Side-chain swaps in a minibinder for a bacterial oxidized purine nucleoside triphosphate hydrolase

Our target, the hydrolase: MDDAIRNRNVDYRGCPDKIDWSTWDPNMHATLLFILRGKKVLLIHKKTGLGAGKVNAPGGKIEEGETAEQAAIREVREEVKIEVDSPTEMGILRFQFVDDECLALHCTVFCASKFQGNPSKTTEAEPFWCSFDEIPYDQMWADDAFWIPGMLSGKKFDGEFVFDGELMLWSNLRWR

Our starting binder, 72 residues long: MSEEAKKLKKELSKQFEEISKEVEAEDSEDMKEQLEQAKFAFELADSLYQLKAAAQILKDFKKQFAAWLASQ

Backbone model:
Amino acid sequence: MDDAIRNRNVDYRGCPDKIDWSTWDPNMHATLLFILRGKKVLLIHKKTGLGAGKVNAPGGKIEEGETAEQAAIREVREEVKIEVDSPTEMGILRFQFVDDECLALHCTVFCASKFQGNPSKTTEAEPFWCSFDEIPYDQMWADDAFWIPGMLSGKKFDGEFVFDGELMLWSNLRWR
Amino acid sequence: MSEEAKKLKKELSKQFEEISKEVEAEDSEDMKEQLEQAKFAFELADSLYQLKAAAQILKDFKKQFAAWLASQ
């Protein structure tokens, strides 16, 4: 695997707009899968891992040998005990963290409305159905408010974000 | 649009106007660009849930701007 940051001579904390995303190389690949039921979306209180203590969609790292879609389905099954059918890829998000970990995260975001089962709490996550106008953005990563509303209206997207810990330093979102 | 959404839109309009003056008083192209990203989300918002997200974007931008000011 390549290093987390390819250009070690640039201090992105002071210049977050100077990342050349065309040569950017992620060191972690993950997924999110938003499950929709009418005007509600399934969210989780995340108990472990990156973002523990925040609200998010089910998701996690892509494991070796998996496609992004396979990982998204597996993570929902593991975290909330739901079997999702035919998820749709909605967007790609790229996150550069500039704190001590220097994580470079590539995230594939999916939506799905076909599923079987009822959400169940696990050691990794506590699920809840949430109306669109009650999504608790103040308990979520700051980028979420930029793209979730458009995604819920059917728009696809690409975005880049720079974080220093939980503080977003820079954002660039594009709708397809 | 609901009455709640209309009230929120008016309030956010005022708040964006106020923060714009604060950002313009500082000579930072980076903060101006990030404010434009937040304004774009607000301009596209046409429903209550979109306006609530824009409200949170504005709150987060104010944190971003405050951190930038502290670093000067």
């Amino acid at each position: 695997m390549d290093d987390a940051i390819r250009n070690r001579n640039v201090d992105y904390r002071g210049c977050p707009d100077k990342i050349d995303w065309s040569t950017w190389d992620p060191n972690m690949h993950a997924t999110l899968l938003f499950i929709l039921r009418g005007k509600k979306v399934l969210l989780i209180h995340k108990k472990t891992g990156l973002g523990a203590g925040k609200v998010n969609a089910p998701g996690g790292k892509i494991e070796e040998g998996e496609t992004a879609e396979q990982a998204a389905i597996r993570e929902v099954r593991e975290e909330v005990k739901i079997e999702v059918d035919s998820p749709t890829e909605m967007g790609i998000l790229r996150f550069q963290f500039v704190d001590d970990e220097c994580l470079a995260l590539h995230c594939t975001v999916f939506c799905a409305s076909k599923f079987q089962g009822n959400p169940s709490k696990t050691t990794e996550a506590e699920p809840f159905w949430c109306s669109f106008d009650e999504i608790p953005y103040d308990q979520m990563w700051a980028d979420d408010a930029f793209w979730i509303p458009g995604m819920l209206s059917g728009k696809k997207f690409d975005g880049e974000f720079v974080f220093d810990g939980e503080l977003m330093l820079w954002s660039n979102l594009r709708w397809r | 649009m609901s009455e709640e959404a209309k009230k929120l839109k008016k309030e956010l309009s005022k708040q964006f106007e106020e923060i714009s003056k604060e950002v313009e008083a500082e000579d930072s192209e980076d903060m101006k660009e990030q404010l434009e990203q937040a304004k774009f989300a607000f301009e596209l918002a046409d429903s209550l849930y979109q306006l609530k997200a824009a409200a949170q974007i504005l709150k987060d931008f104010k944190k971003q701007f405050a951190a930038w000011l502290a670093s000067q």

The site combines a helix carrying Ala145, Phe146, Pro149 and Leu152, loops carrying Asp17, Asp133 and Tyr137, and a strand around Trp170. The binder meets it with its second and third helices. Residues numbered 30 to 64 below are the binder's, and all others are the target's. Nothing here has been made or measured; structures and outcomes alike are computed. Each mutant is built on, and compared with, the best design so far, which we call the template.

We begin with Y49S+A53P. On the binder's third helix, Tyr49 lies against the target's Phe132, Asp133, Pro149 and Leu152, and Ala53 sits among Tyr137, Ala145 and Pro149. This sequence is predicted to bind about as tightly as the template, which stays. Serine keeps only Phe132 and Asp133, while proline keeps all of alanine's partners. Proline usually strains a helix, but its compactness may suit this spot.

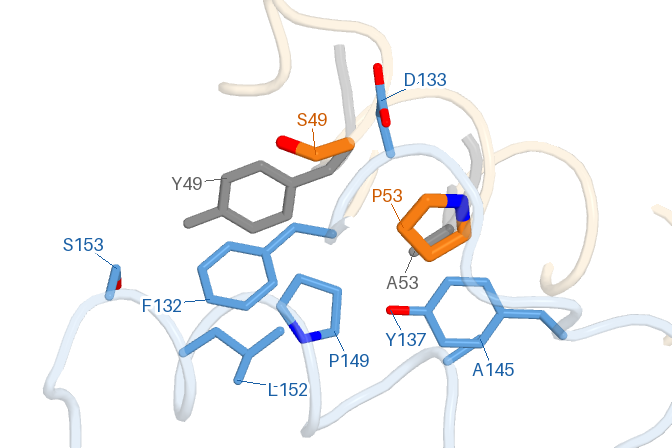
Y49S+A53P near the target's Phe132, Asp133 and Pro149, with old side chains gray, new ones orange and target residues blue. The close-ups each come from a single predicted structure, whose polar contacts are dashed; the description keeps to bonds found in a majority of the models.

Y49W+A53L enlarges the same two residues, which flank the target's Pro149. The computed verdict is strongly destabilizing for binding. No reliable pose emerges, so there are no new contacts to read. Crowding against the target's helix is plausible, from either swap.

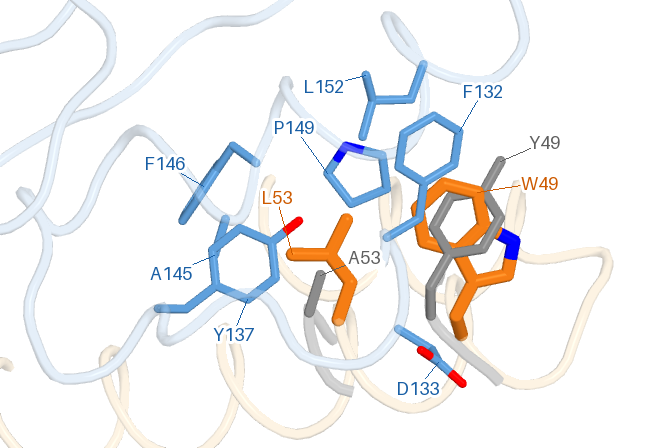
Y49W+A53L among the target's Phe132, Tyr137, Pro149 and Leu152.

L48S+D60E changes Leu48, which rests on the target's Asp133, and Asp60, which rests on Ala142. Predicted affinity falls sharply, and the binder cannot be placed with confidence. Serine gives up nonpolar surface and favors a helix less than leucine, while glutamate pushes a negative charge farther out. Either could matter.

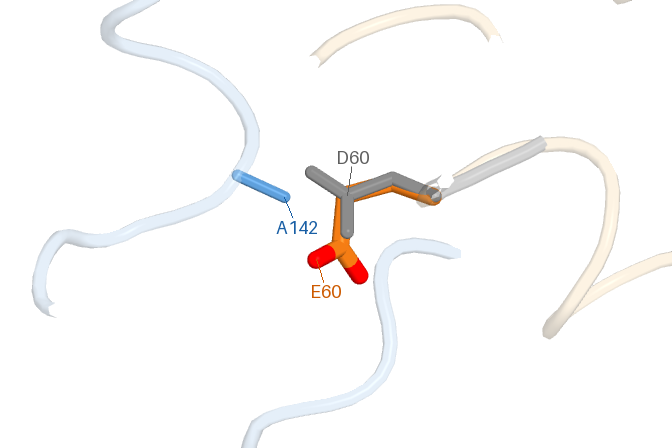
D60E beside the target's Ala142, overlaid on the template's pose.

L48E+Y49E puts acids in place of Leu48 and Tyr49, both in contact with the target's Asp133. If tested, it is expected to come out far behind the template. The pose is uncertain, but two carboxylates beside an aspartate would probably be repelled.

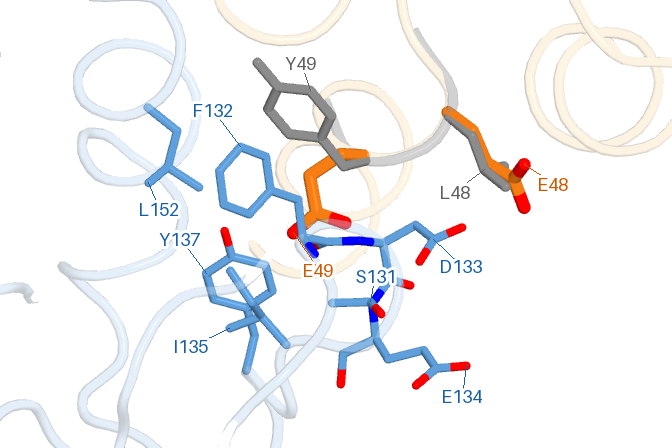
L48E+Y49E near the target's Phe132, Asp133 and Glu134, overlaid on the template's pose.

Y49R+I57V replaces the tyrosine beside the target's Phe132 and Leu152 and trims Ile57, which covers Ala145 and Phe146. The model says the interface weakens greatly, and it finds no convincing pose. Arginine might complement Asp133, but it also brings charge to a largely nonpolar patch, and valine may leave Phe146 less well covered.

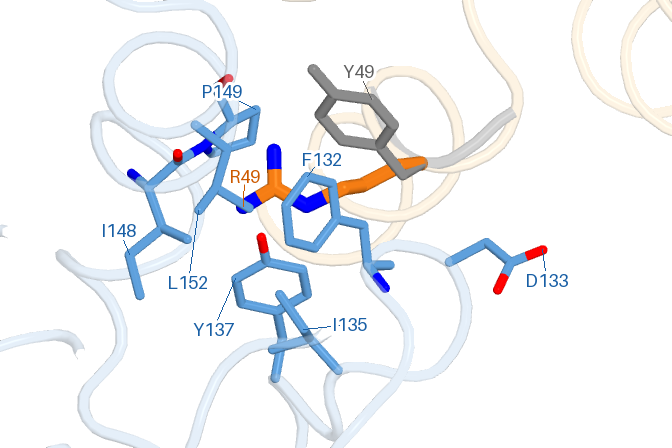
Y49R near the target's Phe132, Asp133 and Leu152, overlaid on the template's pose.

Now take D30F+Q56D. Asp30, on the second helix, sits close to the like charge of the target's Asp17, and Gln56 lies along Tyr137 and Asp138. This sequence is predicted to bind more tightly, and it becomes the template. Phe30 settles against Pro16, Asp17 and Trp170, Asp56 keeps only Tyr137, and the binder's Gln37 gains a hydrogen bond to the Leu173 backbone. Trading repulsion for aromatic packing is the likely benefit, though the swaps are not separated.

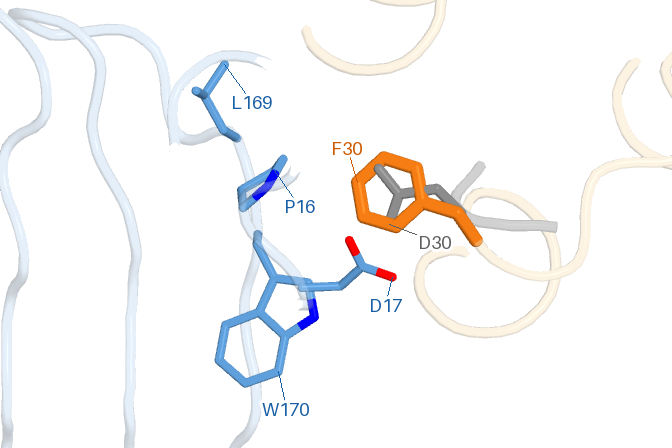
D30F with the target's Pro16, Asp17 and Trp170.

In Q34N+D56G, we shorten Gln34, which lies on the target's Trp170 and hydrogen-bonds to Ser171, and strip Asp56 of its side chain next to Tyr137. The computed verdict is roughly neutral, so the template stays. Asn34 bonds to the Leu169 backbone instead, the binder's Gln64 loses its own bond there, and Gly56 makes no lasting contact. Perhaps the shorter amide partly compensates, and Asp56 had little to lose.

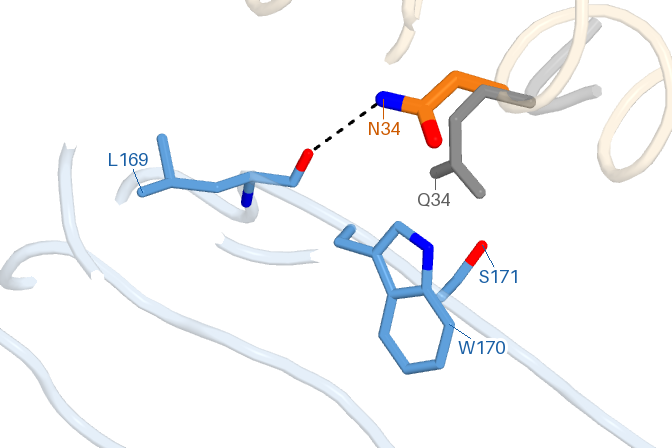
Q34N beside the target's Leu169, Trp170 and Ser171.

A53F+I57Y puts rings in place of Ala53 and Ile57, which together cover the target's Ala145, Phe146 and Pro149. Predicted affinity drops steeply, with no dependable pose. Nonpolar surface often welcomes aromatics, but here the helices probably lie too close to admit them.

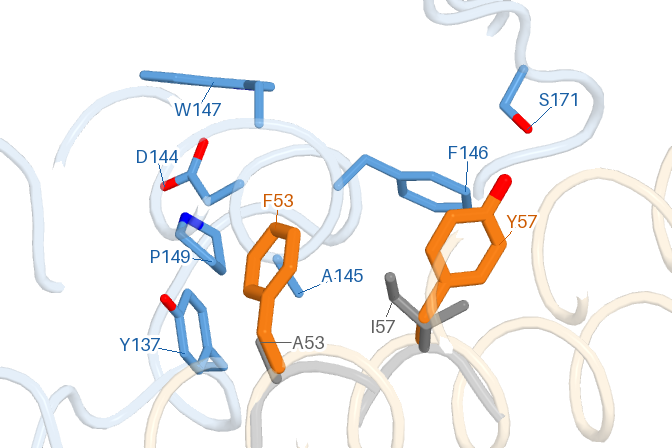
A53F+I57Y near the target's Ala145, Phe146 and Pro149, overlaid on the template's pose.

D56Q+D60N turns two acids into amides, restoring glutamine where Asp56 touches the target's Tyr137 and changing Asp60 over Ala142. We expect it to come out ahead in a test, and it becomes the template, with Phe30 retained. Gln56 reaches Asp138 again, Asn60 adds a hydrogen bond to the Ala142 backbone, and Gln37 now touches Phe146. An amide can donate a hydrogen bond where a carboxylate cannot, and shedding negative charge near Asp138 may also help.

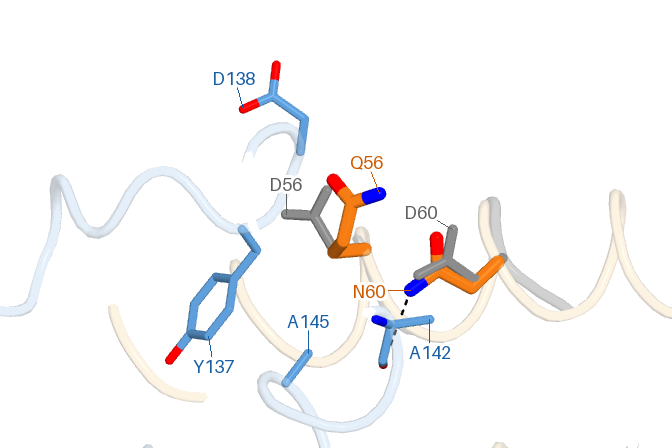
D56Q+D60N with the target's Tyr137, Asp138 and Ala142.

Q34H+Y49P alters Gln34, on the target's Trp170 and Ser171, and Tyr49, which in this template adds a backbone hydrogen bond with Asp133 to its packing. The model says the interface weakens. His34 keeps Trp170 but misses the Ser171 backbone, Pro49 loses Pro149 and Leu152, and Asn60 loses its bond. Serine at 49 shed the same packing without evident cost, so the lost hydrogen bonds may matter more.

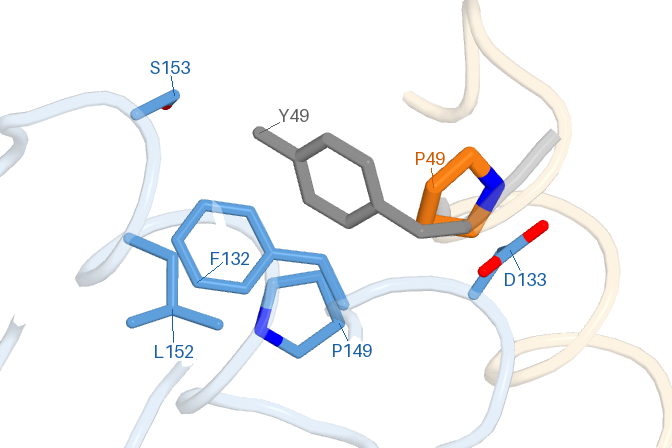
Y49P near the target's Phe132, Asp133, Pro149 and Leu152.

Q34I+Q56Y replaces two glutamines, one on the target's Trp170 and Ser171, the other along Tyr137 and Asp138. This sequence is predicted to bind more loosely. Tyr56 keeps both partners and bonds to the Tyr137 backbone, but Ile34 only grazes Leu169, and the Asn60 bond disappears. Isoleucine's side chain cannot hydrogen-bond to the strand, a loss that may outweigh anything tyrosine adds.

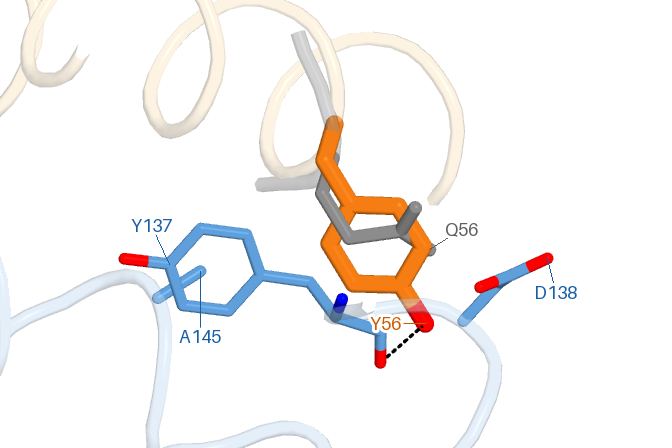
Q56Y with the target's Tyr137, Asp138 and Ala145.

Y49K+N60F removes the tyrosine spanning the target's Phe132 to Leu152 and the asparagine bonded to Ala142. The computed verdict is destabilizing. The binder adopts a different pose, with Lys49 against Glu134 and Phe60 against Phe146 and the strand from Met168 to Ser171. Each finds chemically reasonable company, but apparently not enough to replace the original fit.

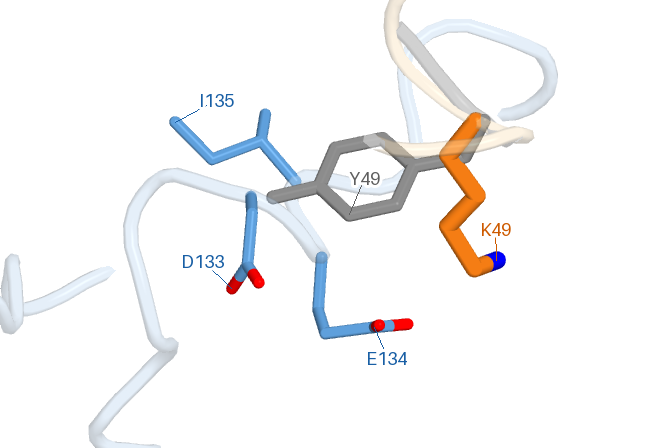
Y49K near the target's Asp133, Glu134 and Ile135, with the template binder overlaid on the mutant's pose.

In Q37S+Q64M, we change Gln37, which touches the target's Phe146 and bonds to Asn172 and the Leu173 backbone, and Gln64, which bonds to the Leu169 backbone. Predicted affinity is left about as it is, and the template stays. Ser37 merely brushes Phe146 and Ser171, while Met64 lies across Met168, Leu169 and Trp170. New nonpolar packing may offset the lost bonds, or those bonds may be worth little.

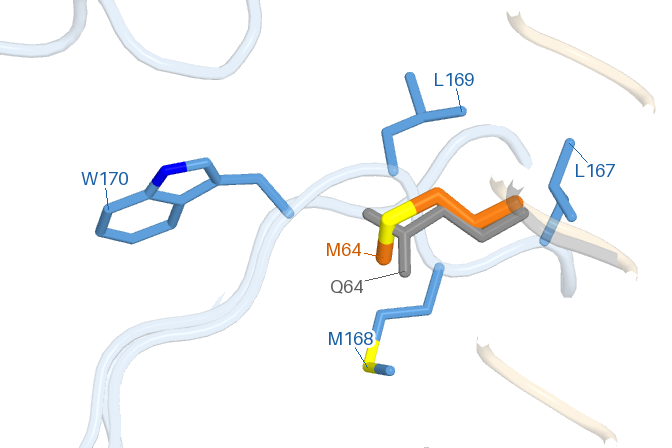
Q64M beside the target's Met168, Leu169 and Trp170.

L48E+Q56L changes Leu48, on the target's Asp133, and Gln56, along Tyr137 and Asp138. If tested, it is expected to trail the template. Leu56 keeps glutamine's partners, but Glu48 sits close to the like charge of Asp133, and the hydrogen bonds from Tyr49 and Asn60 are gone. Repulsion is the likelier cause, consistent with the earlier mutant carrying Glu48.

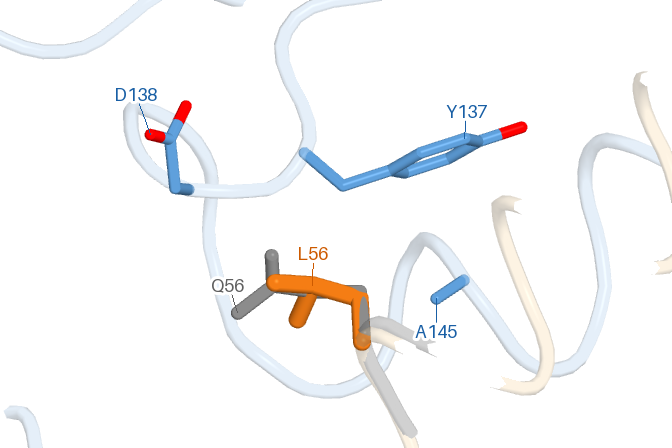
Q56L with the target's Tyr137, Asp138 and Ala145.

Q50L+A53W changes Gln50 and Ala53, which both touch the target's Pro149. The model says the interface is much weaker. The pose shifts, with Trp53 bonding to the backbone of Ala145 and Phe146 and reaching Pro149, Gly150 and Trp175, while Leu50 hardly makes contact. Phe30 leaves Pro16 and Asp17, and Gln34 leaves Trp170. Making room for the large ring seems to displace the second helix.

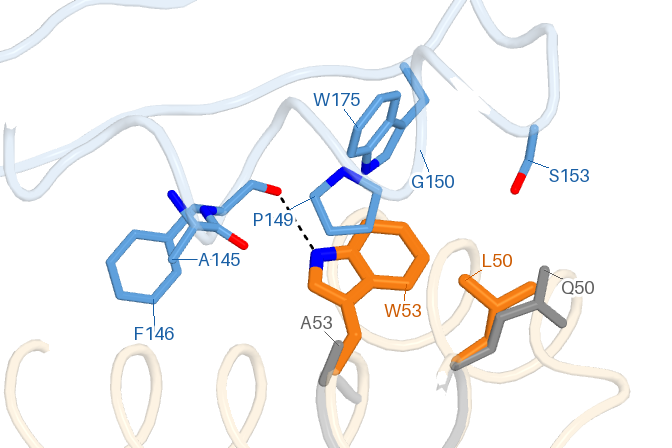
Q50L+A53W near the target's Phe146, Pro149 and Trp175, with the template binder overlaid on the mutant's pose.

A53R+N60L replaces Ala53, among the target's Tyr137, Ala145 and Pro149, and Asn60, bonded to Ala142. This sequence is predicted to bind far more loosely. Arg53 keeps Tyr137 and Pro149 and bonds to the Ala145 backbone, while Leu60 touches Ala142 without a hydrogen bond. Leu48 loses Asp133 and Tyr49 loses Phe132, suggesting that the long arginine levers that end of the helix away.

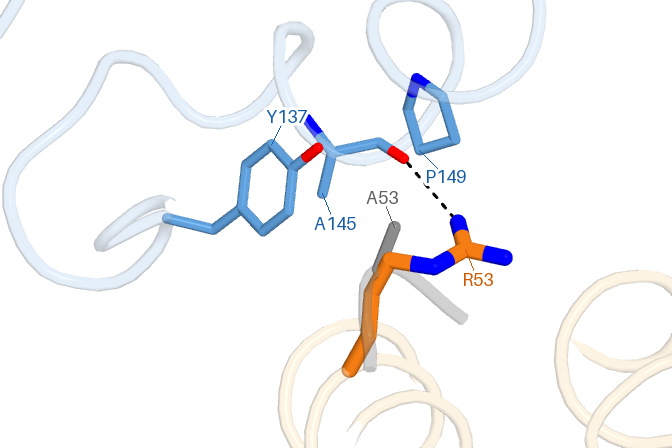
A53R among the target's Tyr137, Ala145 and Pro149.

The best design overall is therefore the template made by D56Q+D60N. With position 56 back to glutamine, it differs from the start only by D30F+D60N. It is predicted to bind far better than the start, with a confidently modelled interface.

Its sequence is: MSEEAKKLKKELSKQFEEISKEVEAEDSEFMKEQLEQAKFAFELADSLYQLKAAAQILKNFKKQFAAWLASQ

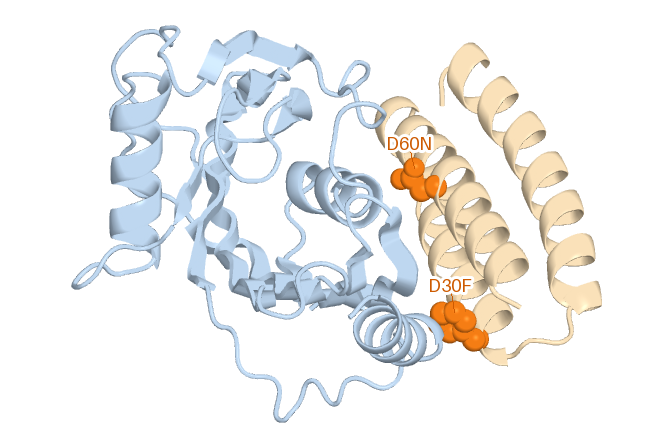
The final complex, with the target pale blue, the binder pale orange and the side chains that differ from the start as orange spheres.

So what does this target want? Every swap came with a partner, so the preferences at single positions are inferences. In the center, the predictions favor a compact residue at binder position 53, against the target's Tyr137, Ala145 and Pro149, with Ile57 covering Ala145 and Phe146. Every mutant with leucine, phenylalanine, tryptophan or arginine at 53 fares far worse, as do both that change Ile57.

Around that center, they favor an aromatic ring at 30 against the target's Pro16 and Trp170, and neutral amides at 34, 56 and 60, facing Ser171, Asp138 and the Ala142 backbone. Leu48 and Tyr49 are worth keeping by Asp133, although one mutant tolerates serine at 49. Gln37 and Gln64 bond to the strand but appear replaceable, at least together by serine and methionine. Above all, the predictions favor keeping bulk away from position 53 and negative charge away from the target's Asp17, Asp133 and Asp138.